The target is an anti-sigma factor antagonist from Rhodospirillales: MDYTVRDNGGVRELELRGQMTFEADAGFREILAEWEKGGVAECVLNLSAVEYMDSAGLGLLVLANNAAKRTGVVFRLKHPRGQVRELIEISEFHTLIPCEF

The starting binder is a 121-residue nanobody: QVQLQESGGGLVQPGGSLRLSCAASGGTDRTLMMSWVRQAPGEGREWVSSIFSYPGVTFYADSVKGRFTIARDNVKNTLYLLMDSLKSDDTAVYYCAKLTQSPSGRITKHWGQGTQVTVSS

Predicted structure:
Amino acid sequence: MDYTVRDNGGVRELELRGQMTFEADAGFREILAEWEKGGVAECVLNLSAVEYMDSAGLGLLVLANNAAKRTGVVFRLKHPRGQVRELIEISEFHTLIPCEF
Amino acid sequence: QVQLQESGGGLVQPGGSLRLSCAASGGTDRTLMMSWVRQAPGEGREWVSSIFSYPGVTFYADSVKGRFTIARDNVKNTLYLLMDSLKSDDTAVYYCAKLTQSPSGRITKHWGQGTQVTVSS
Repeated sequence: MDYTVRDNGGVRELELRGQMTFEADAGFREILAEWEKGGVAECVLNLSAVEYMDSAGLGLLVLANNAAKRTGVVFRLKHPRGQVRELIEISEFHTLIPCEF
Repeated sequence: QVQLQESGGGLVQPGGSLRLSCAASGGTDRTLMMSWVRQAPGEGREWVSSIFSYPGVTFYADSVKGRFTIARDNVKNTLYLLMDSLKSDDTAVYYCAKLTQSPSGRITKHWGQGTQVTVSS
């Protein structure tokens, strides 16, 4: 999993790419560590380039949501597609974390 | 191939408690989450509660928050719903649902056959 960061007005957008599986854990924890430093009011994960997600990937999103609650970051998802969109819709994951489709 | 069997339903007075169980068996795909969904007579299905396989996070519909508790026993492969402070509006058939993912990424939702909960004086 790779990602690109875009900051605008206290909103940090991360465009994630590739696969969100167990192997994405290290990269994802780097993202969360930046929240602990402050200076981020809102974080948006752009999922449009994520090709695949499994239960470990969902778990990473839950960990991020918990970290957002702890640090006061507004956390939301946008533009899941393909298998990832299907996973979020069927699981009703959007009832836990706001998601713009 | 995945089999879900609910039990523990019954007749209870308002304010009473019940514990529903859902025994899961079969299938080799990864479990993503499990849920309880209910259907009252003449109504559509209403989501009640879910628990994710990792890290075991739970969430609830507003109508049951503070009264219902979802839990999973991974050793027994069993999902529970502890229902306290039951109201007549909780009368429904309660279904267990399981969301699985194949190695290719295909997502499938599996349903149990349901257990009747009736809350009446």

The site is mostly helical. It takes in target F22, a stretch including S55, A56, L58, G59 and V62, and another including Q83, E86, L87, I90, S91, F93 and L96. Target loops add Y52, M53, D54 and E92.

Numbering runs sequentially along each chain, without an antibody scheme. Every structure and outcome here is a computed prediction, and none has been measured. Each step mutates the current lead, the best design so far, and is compared with it.

We begin with S102G and S104G in the binder's CDR3. If we introduce both, we see steady predicted binding, and keep the starting design. Glycine removes the serine hydroxyls and frees the backbone, but neither design can be placed reliably on the target, so there are no contacts to compare.

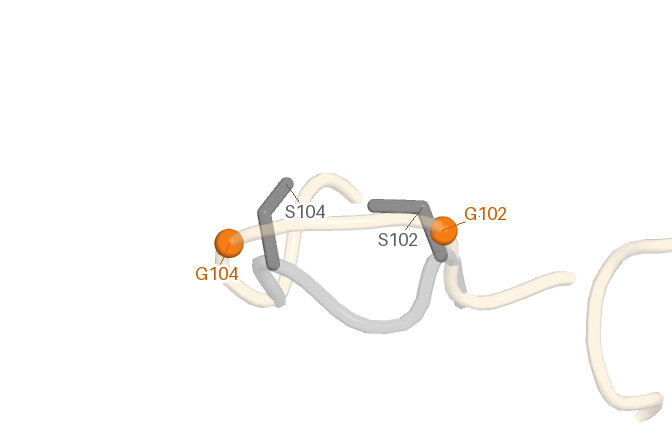
S102G and S104G, with old side chains gray and new ones orange; target residues, blue in other close-ups, are too distant to draw. In every panel, a dashed line is a polar contact in that particular model; the text counts only contacts that most of the models share.

Next come F52Y in CDR2 and I107V in CDR3. This variant's engagement with the target likely remains steady, and the lead is unchanged. Adding a hydroxyl to the ring and shortening a branched side chain leave the binding geometry uncertain.

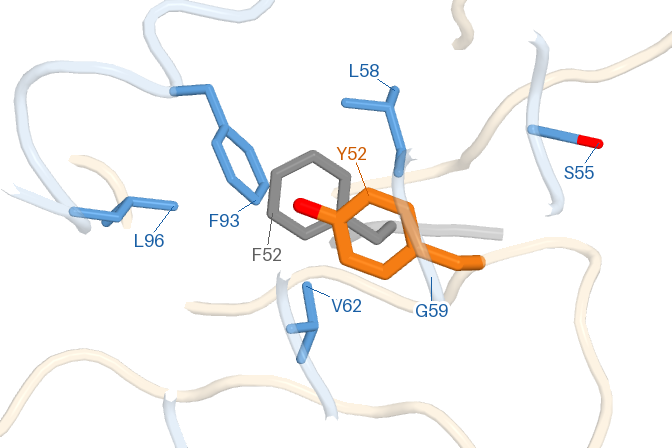
Binder F52Y with target S55, L58, G59, V62, F93 and L96.

After F52L and I107L, the binder shows a large predicted gain in affinity and becomes the current lead. The complex now has a well-defined arrangement: binder L52 rests against target L58, and binder L107 against target E86, L87 and I90. Leucine may fit these largely nonpolar surfaces better than an aromatic ring at 52 or a beta-branched residue at 107. Since the mutations come together, we cannot divide the credit.

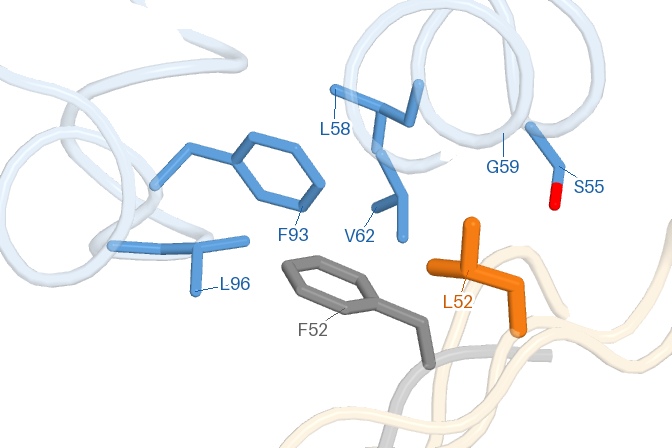
Binder F52L with target S55, L58, G59, V62, F93 and L96.

If we introduce V57I in CDR2, modelled binding holds about level, so valine stays. Binder V57 already meets target G59 and V62. Isoleucine also reaches target L63, and framework W47 picks up target L96, but extra contact need not improve a design.

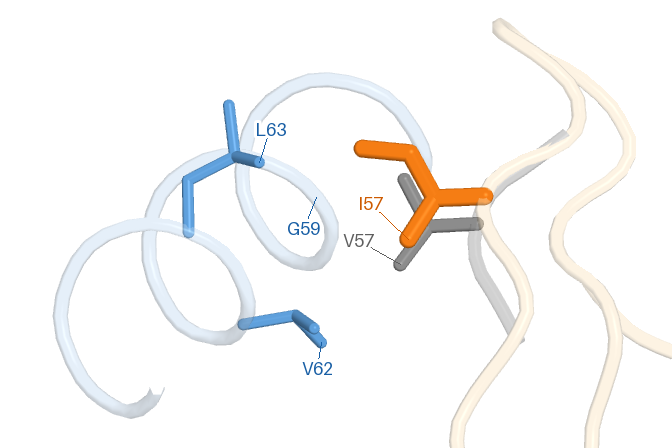
Binder V57I with target G59, V62 and L63.

With L52M and V57Y, engagement likely fades sharply, and we keep neither. Binder M52 spreads from target L58 to S55 and G59, while binder Y57 adds target L63. Elsewhere, binder W47 gains target E92 and binder Y54 loses target A56. The longer side chains may crowd CDR2 against the helix, though either mutation could be responsible.

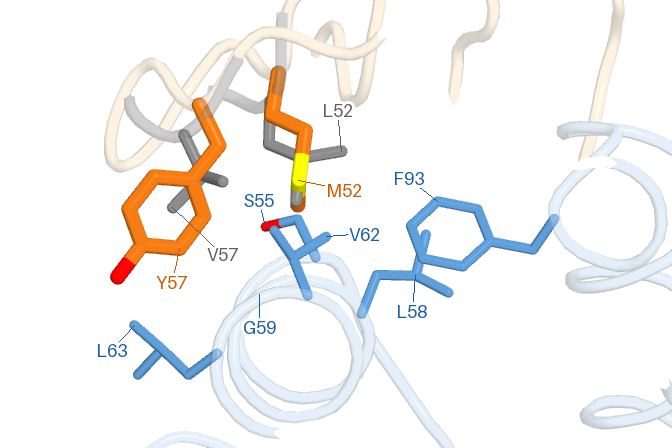
Binder L52M and V57Y with target S55, L58, G59, V62, L63 and F93.

After L52S, we expect a large loss in affinity relative to the lead. Serine touches target S55 in place of L58. Binder Y54 trades its packing against target A56 for a backbone-to-backbone hydrogen bond, and binder P55 now meets that alanine. This single mutation suggests that covering target L58 with a nonpolar side chain matters more than these new contacts. Leucine stays.

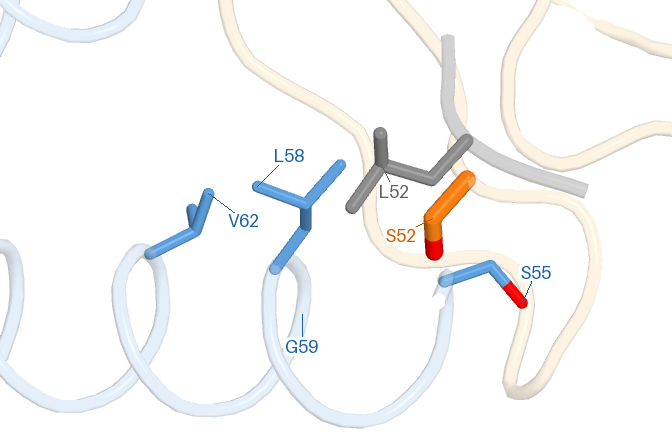
Binder L52S with target S55, L58, G59 and V62.

If we introduce L32V in CDR1 and K109R in CDR3, we see looser predicted binding, and the pair is dropped. Binder V32 still touches target S55 but lacks the backbone hydrogen bond that L32 makes to it. Binder R109 preserves lysine's packing against target I90 and the hydrogen bond to its backbone, but loses the salt bridge to target E92. Binder L99 also parts from target S91. Any of these losses could contribute.

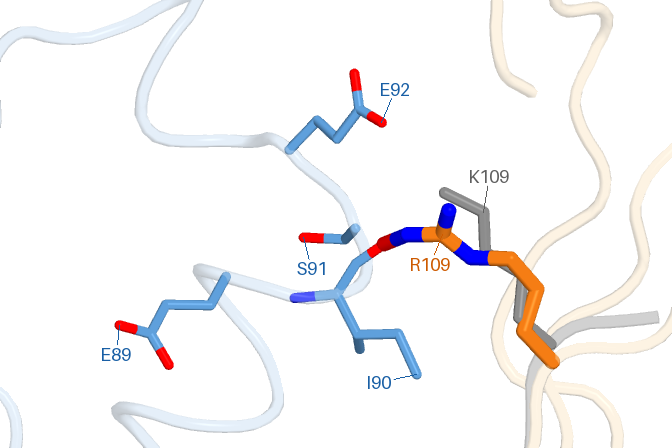
Binder K109R with target E89, I90, S91 and E92.

The G105Q variant's engagement likely stays much the same. In CDR3, glycine only grazes target Q83, whereas glutamine lies against target Y52. The exchange brings no evident advantage, and the lead retains glycine.

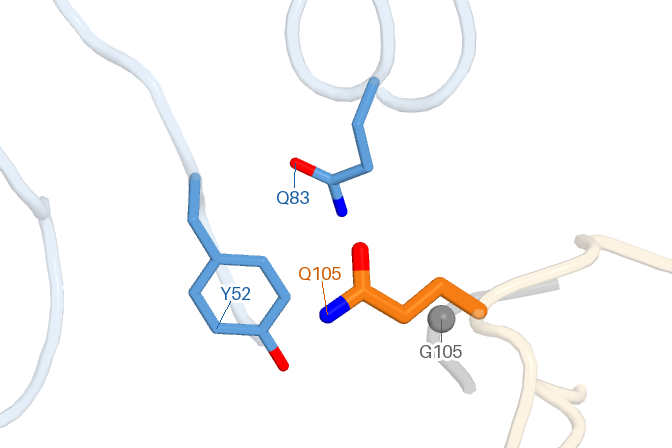
Binder G105Q with target Y52 and Q83.

After K109D, computed affinity falls far below that of the lead, which keeps its lysine. The variant has no dependable placement on the target. Aspartate is probably too short to reach the backbone of target I90, and it puts a negative charge where lysine pairs with target E92. Repulsion in place of a salt bridge is a reasonable inference.

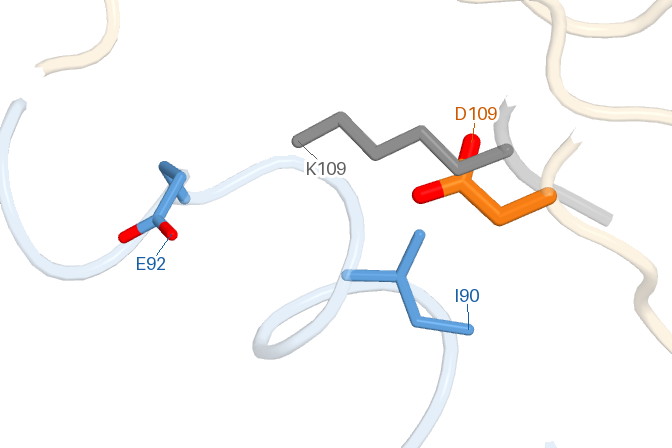
Binder K109D with target I90 and E92.

If we introduce L52K and R106K, predicted binding is far looser, and neither is carried forward. The binder's orientation again becomes uncertain. In the lead, R106 of CDR3 makes no consistent target contact, while L52 covers target L58. The cost of burying a charge at binder position 52 is thus the likelier cause, although this step does not isolate it.

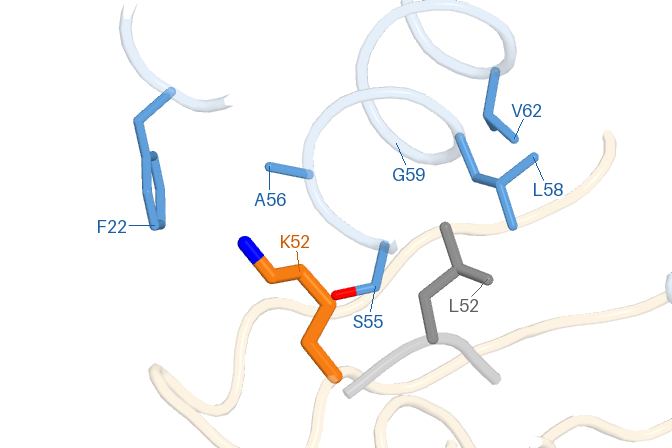
Binder L52K with target F22, S55, A56, L58, G59 and V62.

The G105T variant likely engages the target about as well as the lead, so glycine remains. Threonine brushes target Y52 as well as Q83, and binder Y54 gains a backbone hydrogen bond with target A56. As with glutamine, the result suggests a tolerant position at the interface's edge.

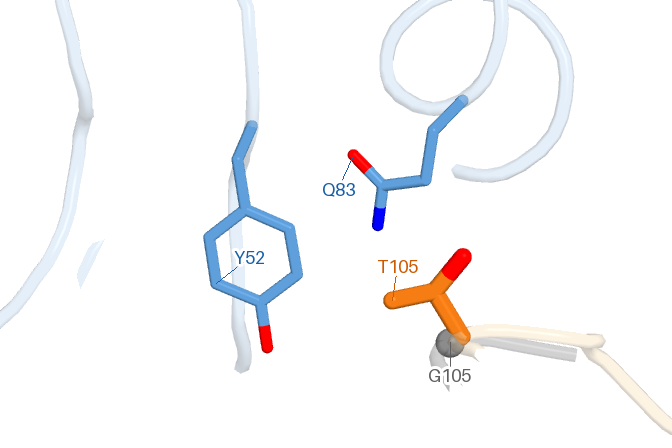
Binder G105T with target Y52 and Q83.

After P55K in CDR2, the binder shows a predicted gain in affinity and becomes the current lead. Neither proline nor lysine holds a persistent contact with the target, but neighbouring binder Y54 now leans against target S55. Releasing proline's backbone constraint may let the loop settle differently, though the contacts alone do not establish why the mutation helps.

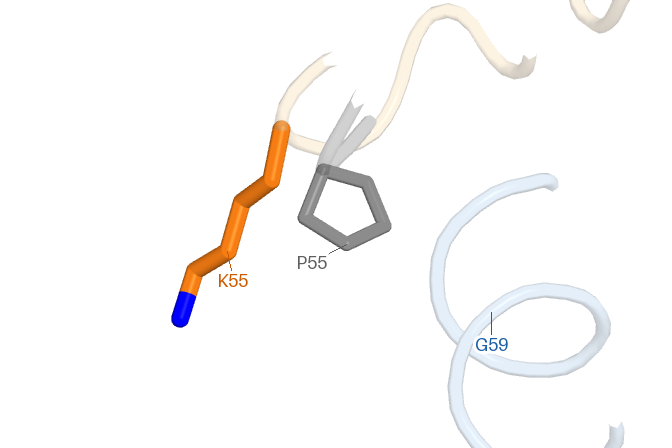
Binder P55K with target G59.

If we introduce M33L in CDR1 and Q101R in CDR3, we see tighter modelled binding, and both pass into the lead. Binder M33 sits against target S91, whereas L33 only skims target S91 and L58. Binder R101 keeps glutamine's hydrogen bond to target Y52, also lies against that residue, and adds a hydrogen bond to the backbone of target M53. Arginine's reach offers a plausible explanation, but the gain belongs to the pair.

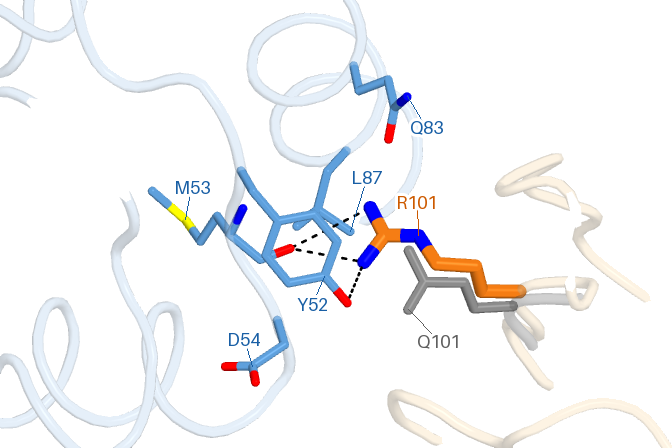
Binder Q101R with target Y52, M53, D54, Q83 and L87.

With L32N and Y54E, engagement likely weakens greatly, and the lead stands. No reliable arrangement emerges for this variant. In the lead, binder L32 and Y54 both hydrogen-bond through their backbones to target S55, and Y54 also covers target S55 and A56. Polar or charged replacements may unsettle these loops, and glutamate may be repelled by target D54. We cannot separate their effects.

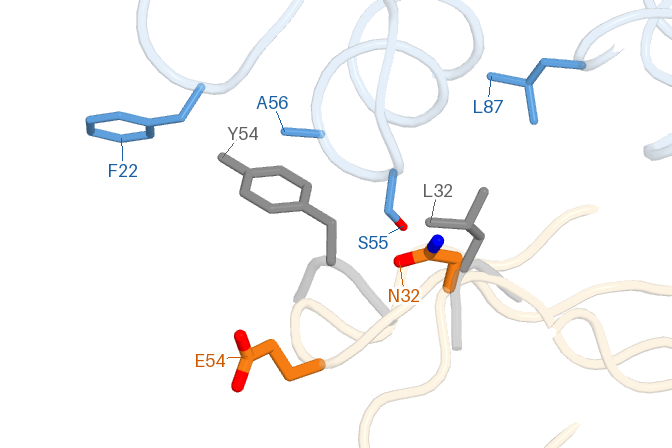
Binder L32N and Y54E, laid onto the lead's pose, with target F22, S55, A56 and L87.

After L33H, predicted affinity is roughly on a par with the lead, and leucine stays. Histidine replaces leucine's light contacts with closer packing and a hydrogen bond to target S91. Binder L99 meanwhile loses its contact with that serine, so the changes may offset each other.

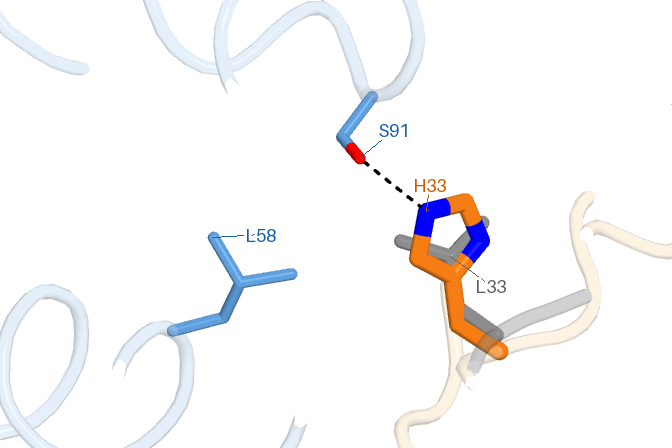
Binder L33H with target L58 and S91.

If we introduce L33Q, we expect steady binding, and the lead is unchanged. Glutamine sits closer to target S91 than leucine does and hydrogen-bonds to its backbone. Such a bond may do little more than repay the cost of taking a polar group out of water.

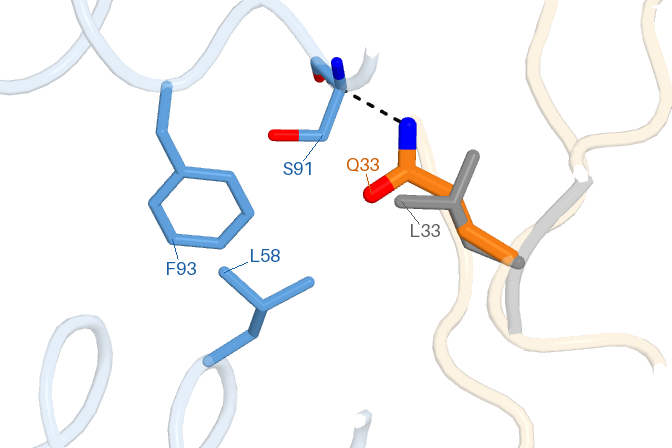
Binder L33Q with target L58, S91 and F93.

The best design of the series carries M33L, F52L, P55K, Q101R and I107L. It ranks far above the start and has a confidently predicted interface: QVQLQESGGGLVQPGGSLRLSCAASGGTDRTLLMSWVRQAPGEGREWVSSILSYKGVTFYADSVKGRFTIARDNVKNTLYLLMDSLKSDDTAVYYCAKLTRSPSGRLTKHWGQGTQVTVSS

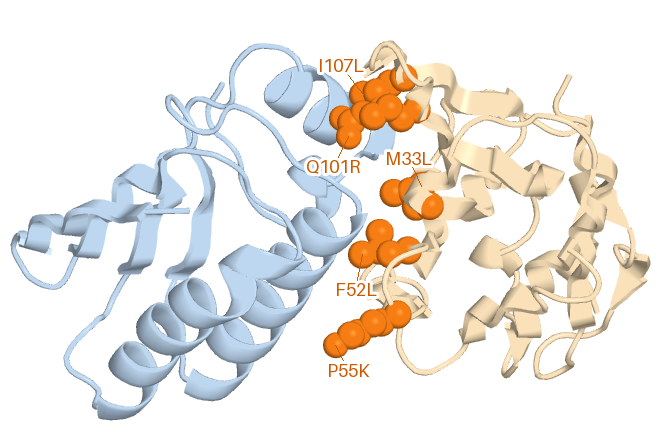
The final complex, with the target pale blue, the binder pale orange and side chains that differ from the start as orange spheres.

Against this target, the predictions favor well-fitted nonpolar side chains on both helical stretches. Binder L52 covers target L58, and binder L107 meets target E86, L87 and I90. Around them, binder V57 touches target V62, binder F59 spans target V62, F93 and L96, and binder L99 meets target I90 and S91, although F59 and L99 are untested by mutation.

They also favor long, basic side chains in CDR3: lysine at 109 to pair with target E92, and arginine at 101, tested together with M33L, to reach target Y52 and M53. Binder L32 and Y54 are best kept beside target S55, and lysine is preferred to proline at binder position 55. Binder positions 33 and 105 tolerate several side chains, and 57 accepts isoleucine.

The changes to avoid in the binder are serine at 52 and aspartate at 109, along with the pairs L52M with V57Y, L52K with R106K, L32V with K109R, and L32N with Y54E. Preserving the nonpolar fit and the charge pairing appears to matter more to predicted binding than simply adding contacts.